The target is the putative mRNA interferase YoeB from Bacteroidota.

Target sequence: MGRYSVTVTDKAKKDLSYLHKSGGKSLLKRIERIFEELGENPYSGIGKPEQLKNNLAGLWSRRIDKKHRLVYQIIEQTVTVVVIAARGHYDDK

Starting nanobody (VHH), numbered sequentially along the chain: EVQLVESGGGLVQPGGSLRLSCAASGFTDDLLFMSWVRQAPGKGLEWIGRIFIFGGPKYNPSLKSLVTISRDNSKNTLYLQMNSLRAEDTATYYCAKSIVSGGDSDALRGLDYWGQGTTVTVSS

Predicted complex (target, then binder):
């Protein structure tokens, strides 16, 4: 059951395809679980969903593993989540 | 124009194997979750399984030993391998795309675009 449409940018596709080729089974299951959660309720779930600040204000992130975060935008007007990137550690500064 | 086109159906003997394909074209969005579904003559829809674009397949537990789902993302093509086919596997087989994966009890939920189906007949 889903409440949000989830789309993936070209950048995020490349990032996720790389992780799919190089990642272990547990990483891939975690990514799938996060995508399921984004469709149901993008505001809560695994990986410590949090809003980003500064030049990334309005975007959200979830931790995929020690080195990677999933970055996404929640667009309530169209009930859509846009996954923007799935790459390297994002610094809080 | 968006299309999901199943192929590979036909007549097969009991105990045989068959590989179905589903070619996707014209989609501007991502095909994050894709499913196989079948409908035997006079019966309801039965979900076979799904596959996540960046992960592995999940199956209907009652069919898990009989089928294998895979996809080739470079060709936007979904596959269903069926082995040890029985007369009760006679059905029209559809591929479908989904917005979300759905749960086990709602596996048919969220299948928002369907192909026309390919018919498999298992008979001597």
């Amino acid at each position: 059951m889903g409440r949000y449409s989830v789309t993936v940018t070209d950048k995020a596709k490349k990032d996720l395809s790389y992780l799919h080729k190089s990642g272990g089974k547990s990483l891939l299951k975690r990514i799938e679980r996060i995508f399921e959660e984004l469709g149901e309720n993008p505001y809560s779930g695994i990986g410590k969903p949090e809003q980003l600040k500064n030049n990334l204000a309005g975007l959200w992130s979830r931790r995929i593993d020690k080195k990677h975060r999933l970055v996404y935008q929640i667009i309530e007007q169209t009930v859509t989540v846009v996954v923007i990137a799935a790459r390297g550690h994002y610094d809080d500064k | 124009e968006v299309q999901l086109v199943e192929s590979g159906g036909g007549l097969v003997q009991p105990g045989g194997s068959l590989r179905l394909s589903c070619a996707a074209s014209g989609f501007t969005d991502d095909l994050l979750f894709m499913s196989w579904v079948r409908q035997a003559p006079g019966k309801g829809l039965e979900w076979i399984g799904r596959i996540f674009i960046f992960g592995g397949p999940k199956y209907n537990p009652s069919l898990k030993s009989l089928v294998t789902i895979s996809r080739d993302n470079s060709k936007n093509t979904l596959y269903l391998q069926m082995n040890s086919l029985r007369a009760e596997d006679t059905a029209t087989y559809y591929c479908a795309k989904s917005i979300v994966s759905g749960g086990d009890s709602d596996a048919l939920r969220g299948l928002d675009y369907w192909g026309q189906g390919t018919t498999v007949t298992v008979s001597s």

All structures and mutation effects described here come from computational prediction, and none is measured.

## Variant 1: S101→K

S101→K, in the binder's CDR3, leaves computed binding about level with the starting design, which serves as the reference. The serine rests against target E36, whereas the lysine only grazes target M1, G2 and E36. A positive charge near a glutamate could form a salt bridge, but none appears in the model. The mutation is not carried forward.

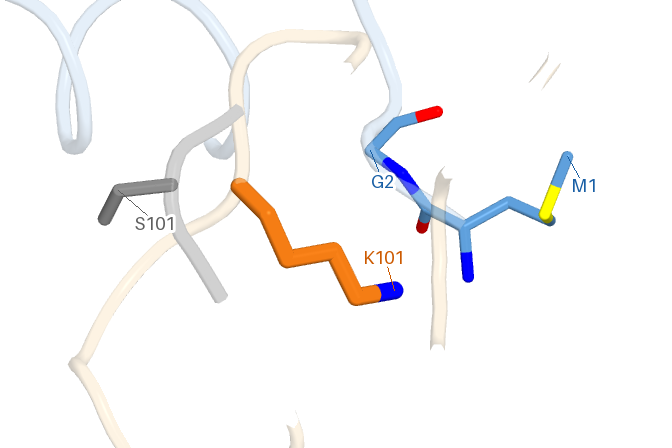
S101→K near target M1 and G2, with the old binder laid onto the new pose, the old side chain in gray, the new one in orange and target residues in blue. In every panel, a dashed line is a polar contact in that particular model; the text counts only contacts that most of the models share.

## Variant 2: I53→S

The predicted effect of I53→S in CDR2 is neutral. Both isoleucine and serine make only glancing contact with target H20. Exchanging a hydrophobic side chain for a small polar one probably costs little because so little of it meets the target. The reference keeps I53.

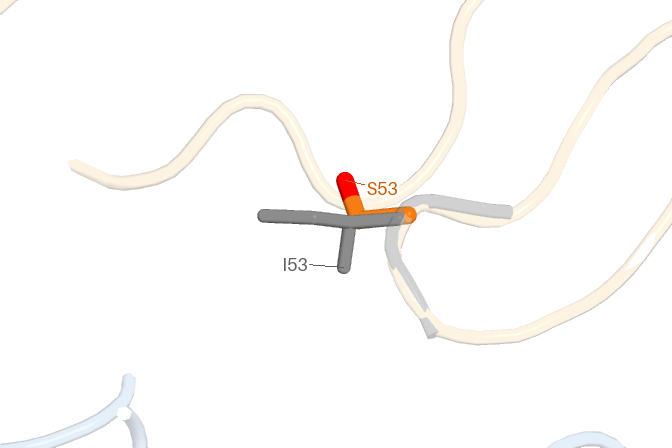
I53→S, with no target residue close enough to be drawn.

## Variant 3: I99→L

With I99→L in CDR3, the binder performs much like the reference in silico. Isoleucine brushes target Y4, S5 and V6, and its isomer leucine brushes only S5. Elsewhere, binder K58 gains a salt bridge with target E36, yet the extra ion pair comes with no clear overall benefit. The reference is unchanged.

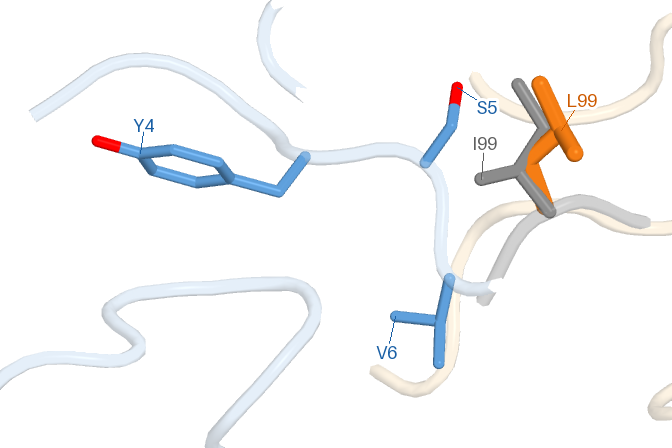
I99→L beside target Y4, S5 and V6.

## Variant 4: F52→M

F52→M in CDR2 is predicted to impair binding. In the reference, the phenylalanine ring lies against I31, E32 and F35 on a target helix. The variant cannot be placed reliably on the target, so its contacts are unknown. Methionine is hydrophobic too, but its flexible chain is probably a poor substitute for a broad, rigid ring. F52 stays.

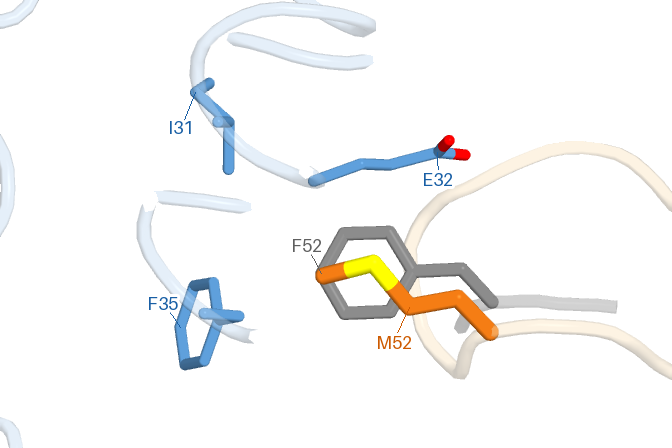
F52→M with target I31, E32 and F35.

## Variant 5: G55→Q

Computed binding goes down with G55→Q in CDR2. The glycine sits just within reach of target H20, and with glutamine the prediction yields no dependable binding geometry. The loop may lack room for a side chain here, or it may need a backbone conformation that glycine adopts most easily. The reference retains G55.

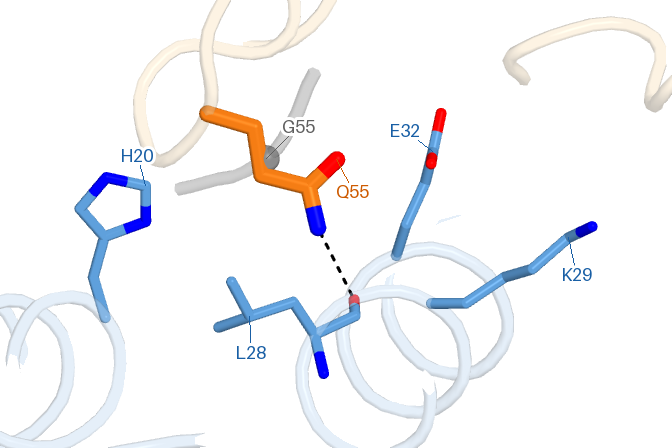
G55→Q with target H20, L28, K29 and E32.

## Variant 6: F54→I

The CDR2 mutation F54→I underperforms the reference in silico. F54 leans on K13 and L16 in a target helix, where a ring can cover both the leucine and the hydrocarbon part of the lysine. The variant's position on the target is uncertain. A reasonable inference is that the shorter, branched isoleucine cannot span the same surface, and F54 is kept.

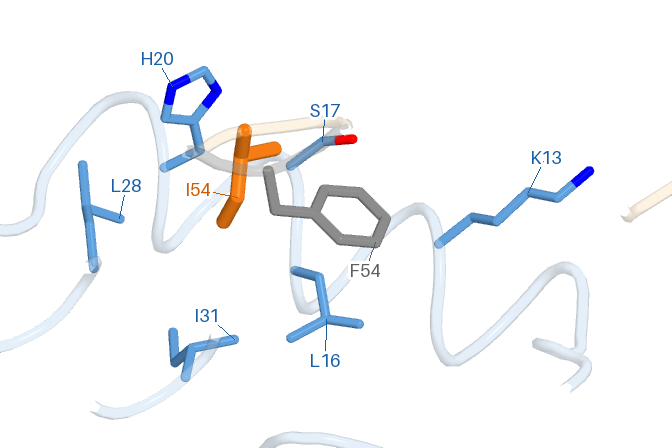
F54→I, with the variant laid onto the earlier design's pose, among target K13, L16, S17, H20, L28 and I31.

## Variant 7: F52→K

F52→K is predicted to destabilize the complex severely. It removes the CDR2 ring that covers target I31, E32 and F35, and no trustworthy arrangement of the two proteins emerges. Although target E32 might seem a partner for lysine, the result suggests that this patch acts mainly as a nonpolar surface, where burying a charge is costly. The mutation is dropped.

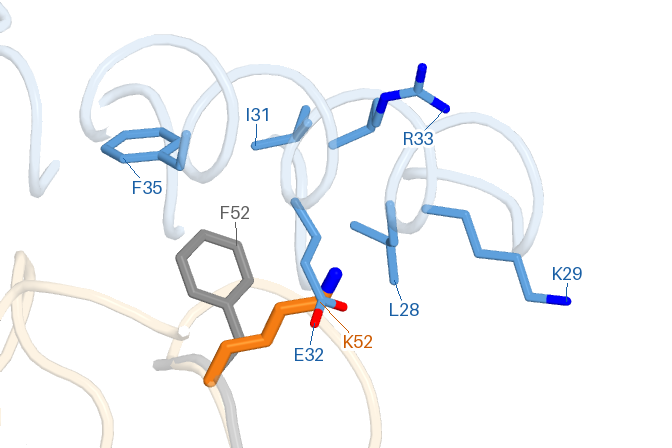
F52→K, with the variant laid onto the earlier design's pose, near target L28, K29, I31, E32, R33 and F35.

## Variant 8: R109→I

For R109→I in CDR3, the predicted effect is negative. The arginine has no consistent contact with the target, and the variant has no well-defined placement, so the contacts do not explain the loss. An indirect role in shaping CDR3 is possible. R109 remains in the reference.

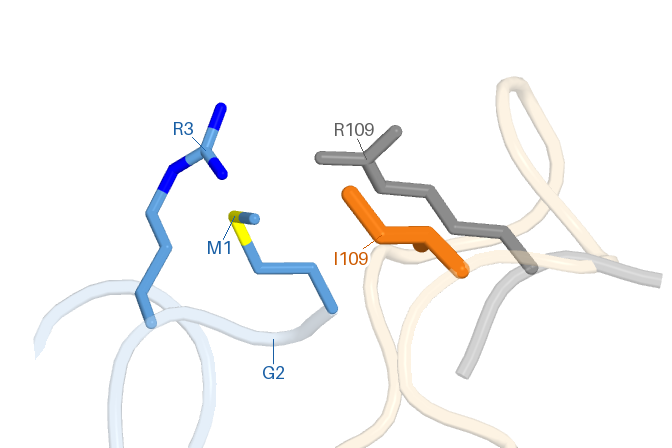
R109→I with target M1, G2 and R3.

## Variant 9: D30→G

D30→G in CDR1 lowers computed binding. In the reference, the aspartate forms a salt bridge with target K13 and a hydrogen bond to the backbone of target V8, and it sits snugly against both residues. With glycine, the modelled complex is too uncertain to interpret. Losing the carboxylate probably removes a polar anchor linking the binder to a target strand and helix, so the reference keeps its aspartate.

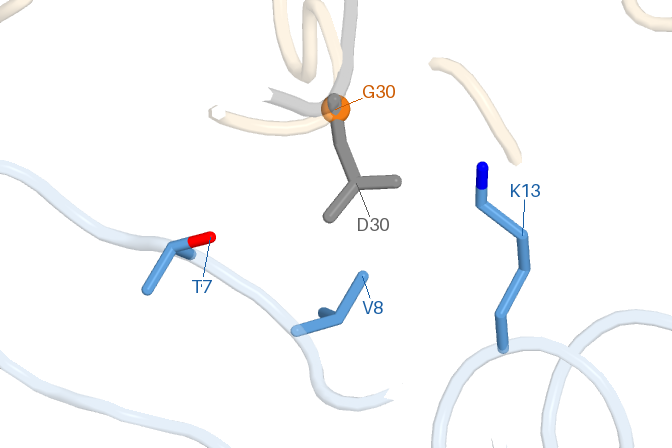
D30→G beside target T7, V8 and K13.

## Variant 10: L32→Y

L32→Y in CDR1 underperforms by a wide margin in silico. Leucine nestles against target V6, V8 and F35, a hydrophobic patch where a strand meets a helix. The tyrosine variant finds no convincing fit. Its ring may be too large for the site, and its hydroxyl would have no obvious partner among these nonpolar side chains. L32 is retained.

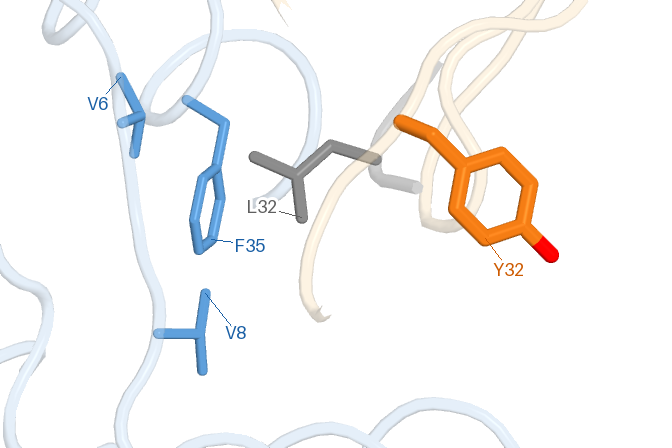
L32→Y with target V6, V8 and F35.

## Variant 11: F52→I

Computed binding falls sharply with F52→I. The reference's CDR2 contact with target I31, E32 and F35 gives way to a complex that cannot be modelled with confidence. Isoleucine is nonpolar, but it branches close to the backbone and has no flat face. Since methionine and lysine also underperform, the site appears to favor phenylalanine's shape as well as its hydrophobicity. The reference stands.

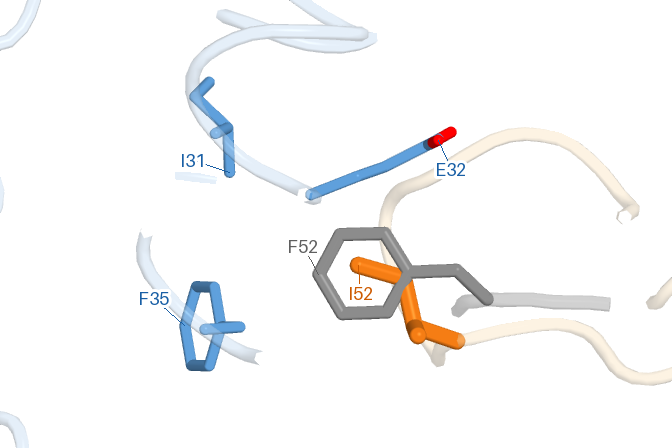
F52→I with target I31, E32 and F35.

## Variant 12: D104→G

D104→G in CDR3 makes no appreciable difference to predicted binding. Neither residue holds a lasting contact with the target. Elsewhere, the backbone of binder F54 gains a hydrogen bond to target H20, and binder K58 gains a salt bridge with target E36. These additions bring no net advantage, and the mutation is not adopted.

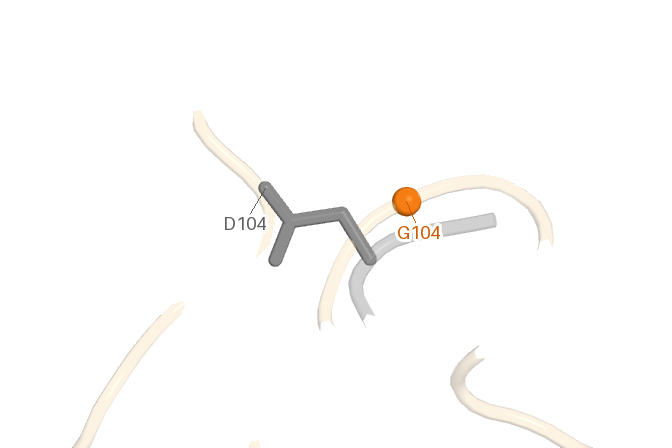
D104→G, with no target residue near enough to be shown.

## Variant 13: G103→S

G103→S in CDR3 roughly matches the reference in silico. Neither glycine nor serine engages the target in a sustained way. Together with the result at position 104, this suggests that this stretch of the loop tolerates some change while contributing little directly. The starting design remains the reference.

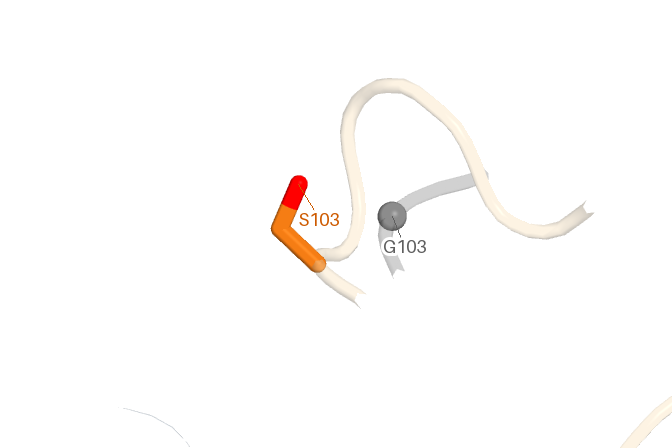
G103→S, with no target residue within drawing distance.

## Variant 14: S101→G

S101→G in CDR3 is predicted to improve binding. Serine's packing against target E36 gives way to light contacts between glycine and target E36, G39 and E40. The added interactions lie elsewhere: binder V100 now presses on target V6, and the backbone of binder G55 hydrogen-bonds to target H20.

Lysine at this position also loosens the E36 contact but is neutral, so the benefit seems to come from glycine's small size or backbone freedom, which may let its neighbors settle more closely. This variant becomes the reference.

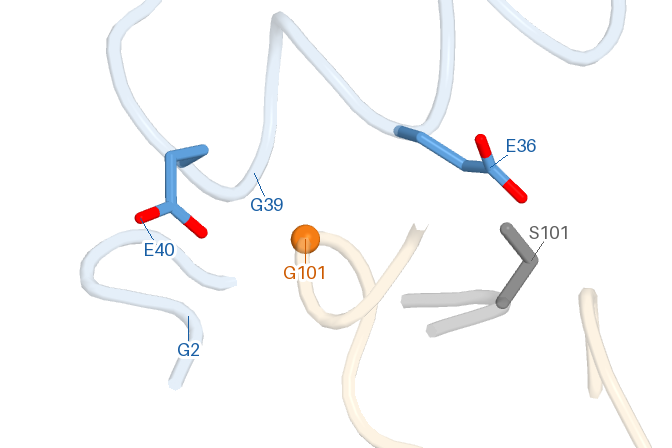
S101→G, with the old binder laid onto the new pose, near target G2, E36, G39 and E40.

## Variant 15: G102→A

Adding G102→A in CDR3 gives a variant that outperforms the new reference in silico. Glycine skims target E40, whereas alanine skims target G2, and such faint contacts do not account for the gain. One possibility is that alanine restrains what has become a flexible run of glycines, favoring a loop shape that suits the target's N-terminus. The reference now carries both S101→G and G102→A.

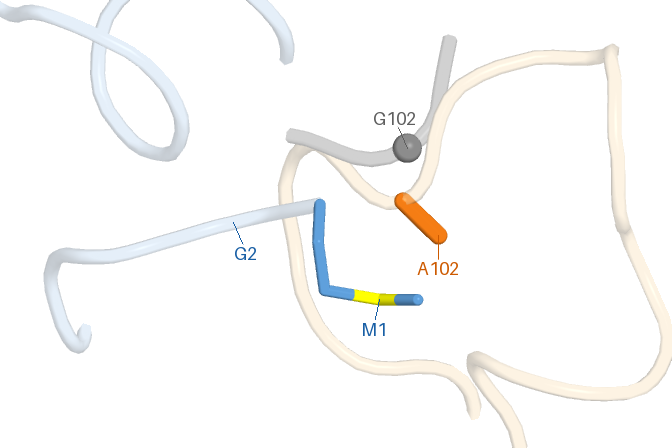
G102→A near target M1 and G2.

## Variant 16: G55→H

The predicted effect of G55→H in CDR2 is strongly negative. Glycine's backbone hydrogen bond to target H20 is lost, and histidine instead lies against target L28 and K29 and hydrogen-bonds to target E32. Binder F54 gains a backbone hydrogen bond to target H20 but loses its packing against target S17, while binder D30 picks up a hydrogen bond to the backbone of target V8.

The new contacts look favorable and do not by themselves explain so large a drop. Because glutamine also underperforms here, on the earlier reference, a bulky side chain probably disturbs the way CDR2 sits on the target. G55 stays.

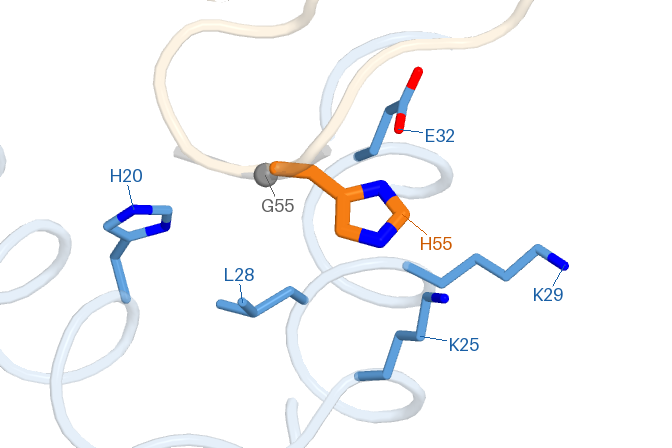
G55→H among target H20, K25, L28, K29 and E32.

## Variant 17: I99→P

I99→P in CDR3 is predicted to destabilize the complex. In the current reference, isoleucine rests on target M1, while proline keeps no regular contact with the target. Proline also restricts the backbone and removes its amide hydrogen. Leucine is tolerated in the starting design, so the loss may reflect the missing hydrophobic contact, a distorted loop or both. The mutation is not kept.

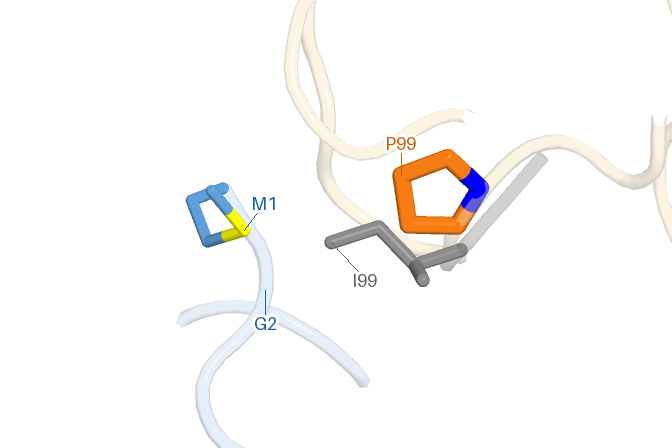
I99→P near target M1 and G2.

## The resulting design

The best design overall is variant 15, which carries S101→G and G102→A. It far outperforms the starting design in silico, although its interface is predicted with only moderate confidence.

Final sequence: EVQLVESGGGLVQPGGSLRLSCAASGFTDDLLFMSWVRQAPGKGLEWIGRIFIFGGPKYNPSLKSLVTISRDNSKNTLYLQMNSLRAEDTATYYCAKSIVGAGDSDALRGLDYWGQGTTVTVSS

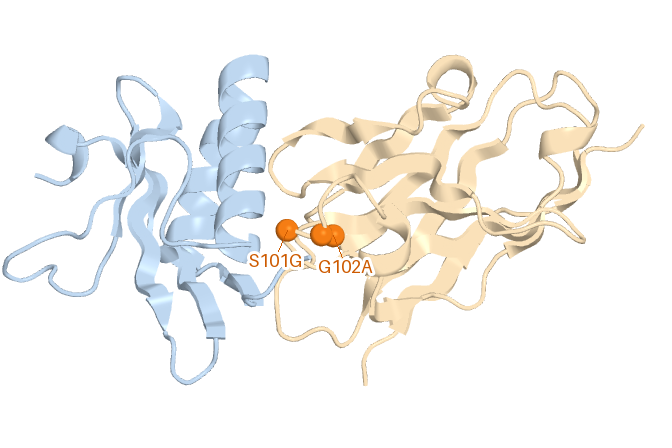
The whole final complex, with the target in pale blue, the binder in pale orange and the side chains that differ from the start as orange spheres.

## What the predictions favor against YoeB

The predictions favor a hydrophobic core supplied by CDR1 and CDR2. Binder L32 fits against target V6, V8 and F35, binder F52 covers target I31, E32 and F35, and binder F54 lies along target K13, L16 and S17. Leucine is preferred to the larger tyrosine at position 32, and phenylalanine to every replacement tried at 52 and 54. Binder F33 also contacts target E32 and E36 in the final model, but no variant tests it.

Around this core, the models favor an acidic residue at binder position 30 to pair with target K13, and glycine at 55, whose backbone hydrogen-bonds to target H20. Binder R50 forms a salt bridge with target E36 in both the starting and final designs, though its contribution is also untested.

In CDR3, the predicted gains come from small residues, glycine at 101 and alanine at 102, with the alanine tested only alongside that glycine. In the final model, binder G101 makes a backbone-to-backbone hydrogen bond with target G2, while the aliphatic binder residues I99 and V100 meet target M1 and target V6 and G39, respectively. Binder positions 53, 103 and 104 each tolerate the one substitution tried, without benefit.

The predictions argue against replacing either CDR2 phenylalanine with a nonaromatic residue, adding bulk at 32 or 55, stripping the side chain from D30, or putting proline at 99. They also favor keeping binder R109, whose replacement by isoleucine lowers computed binding even though it has no consistent contact with the target.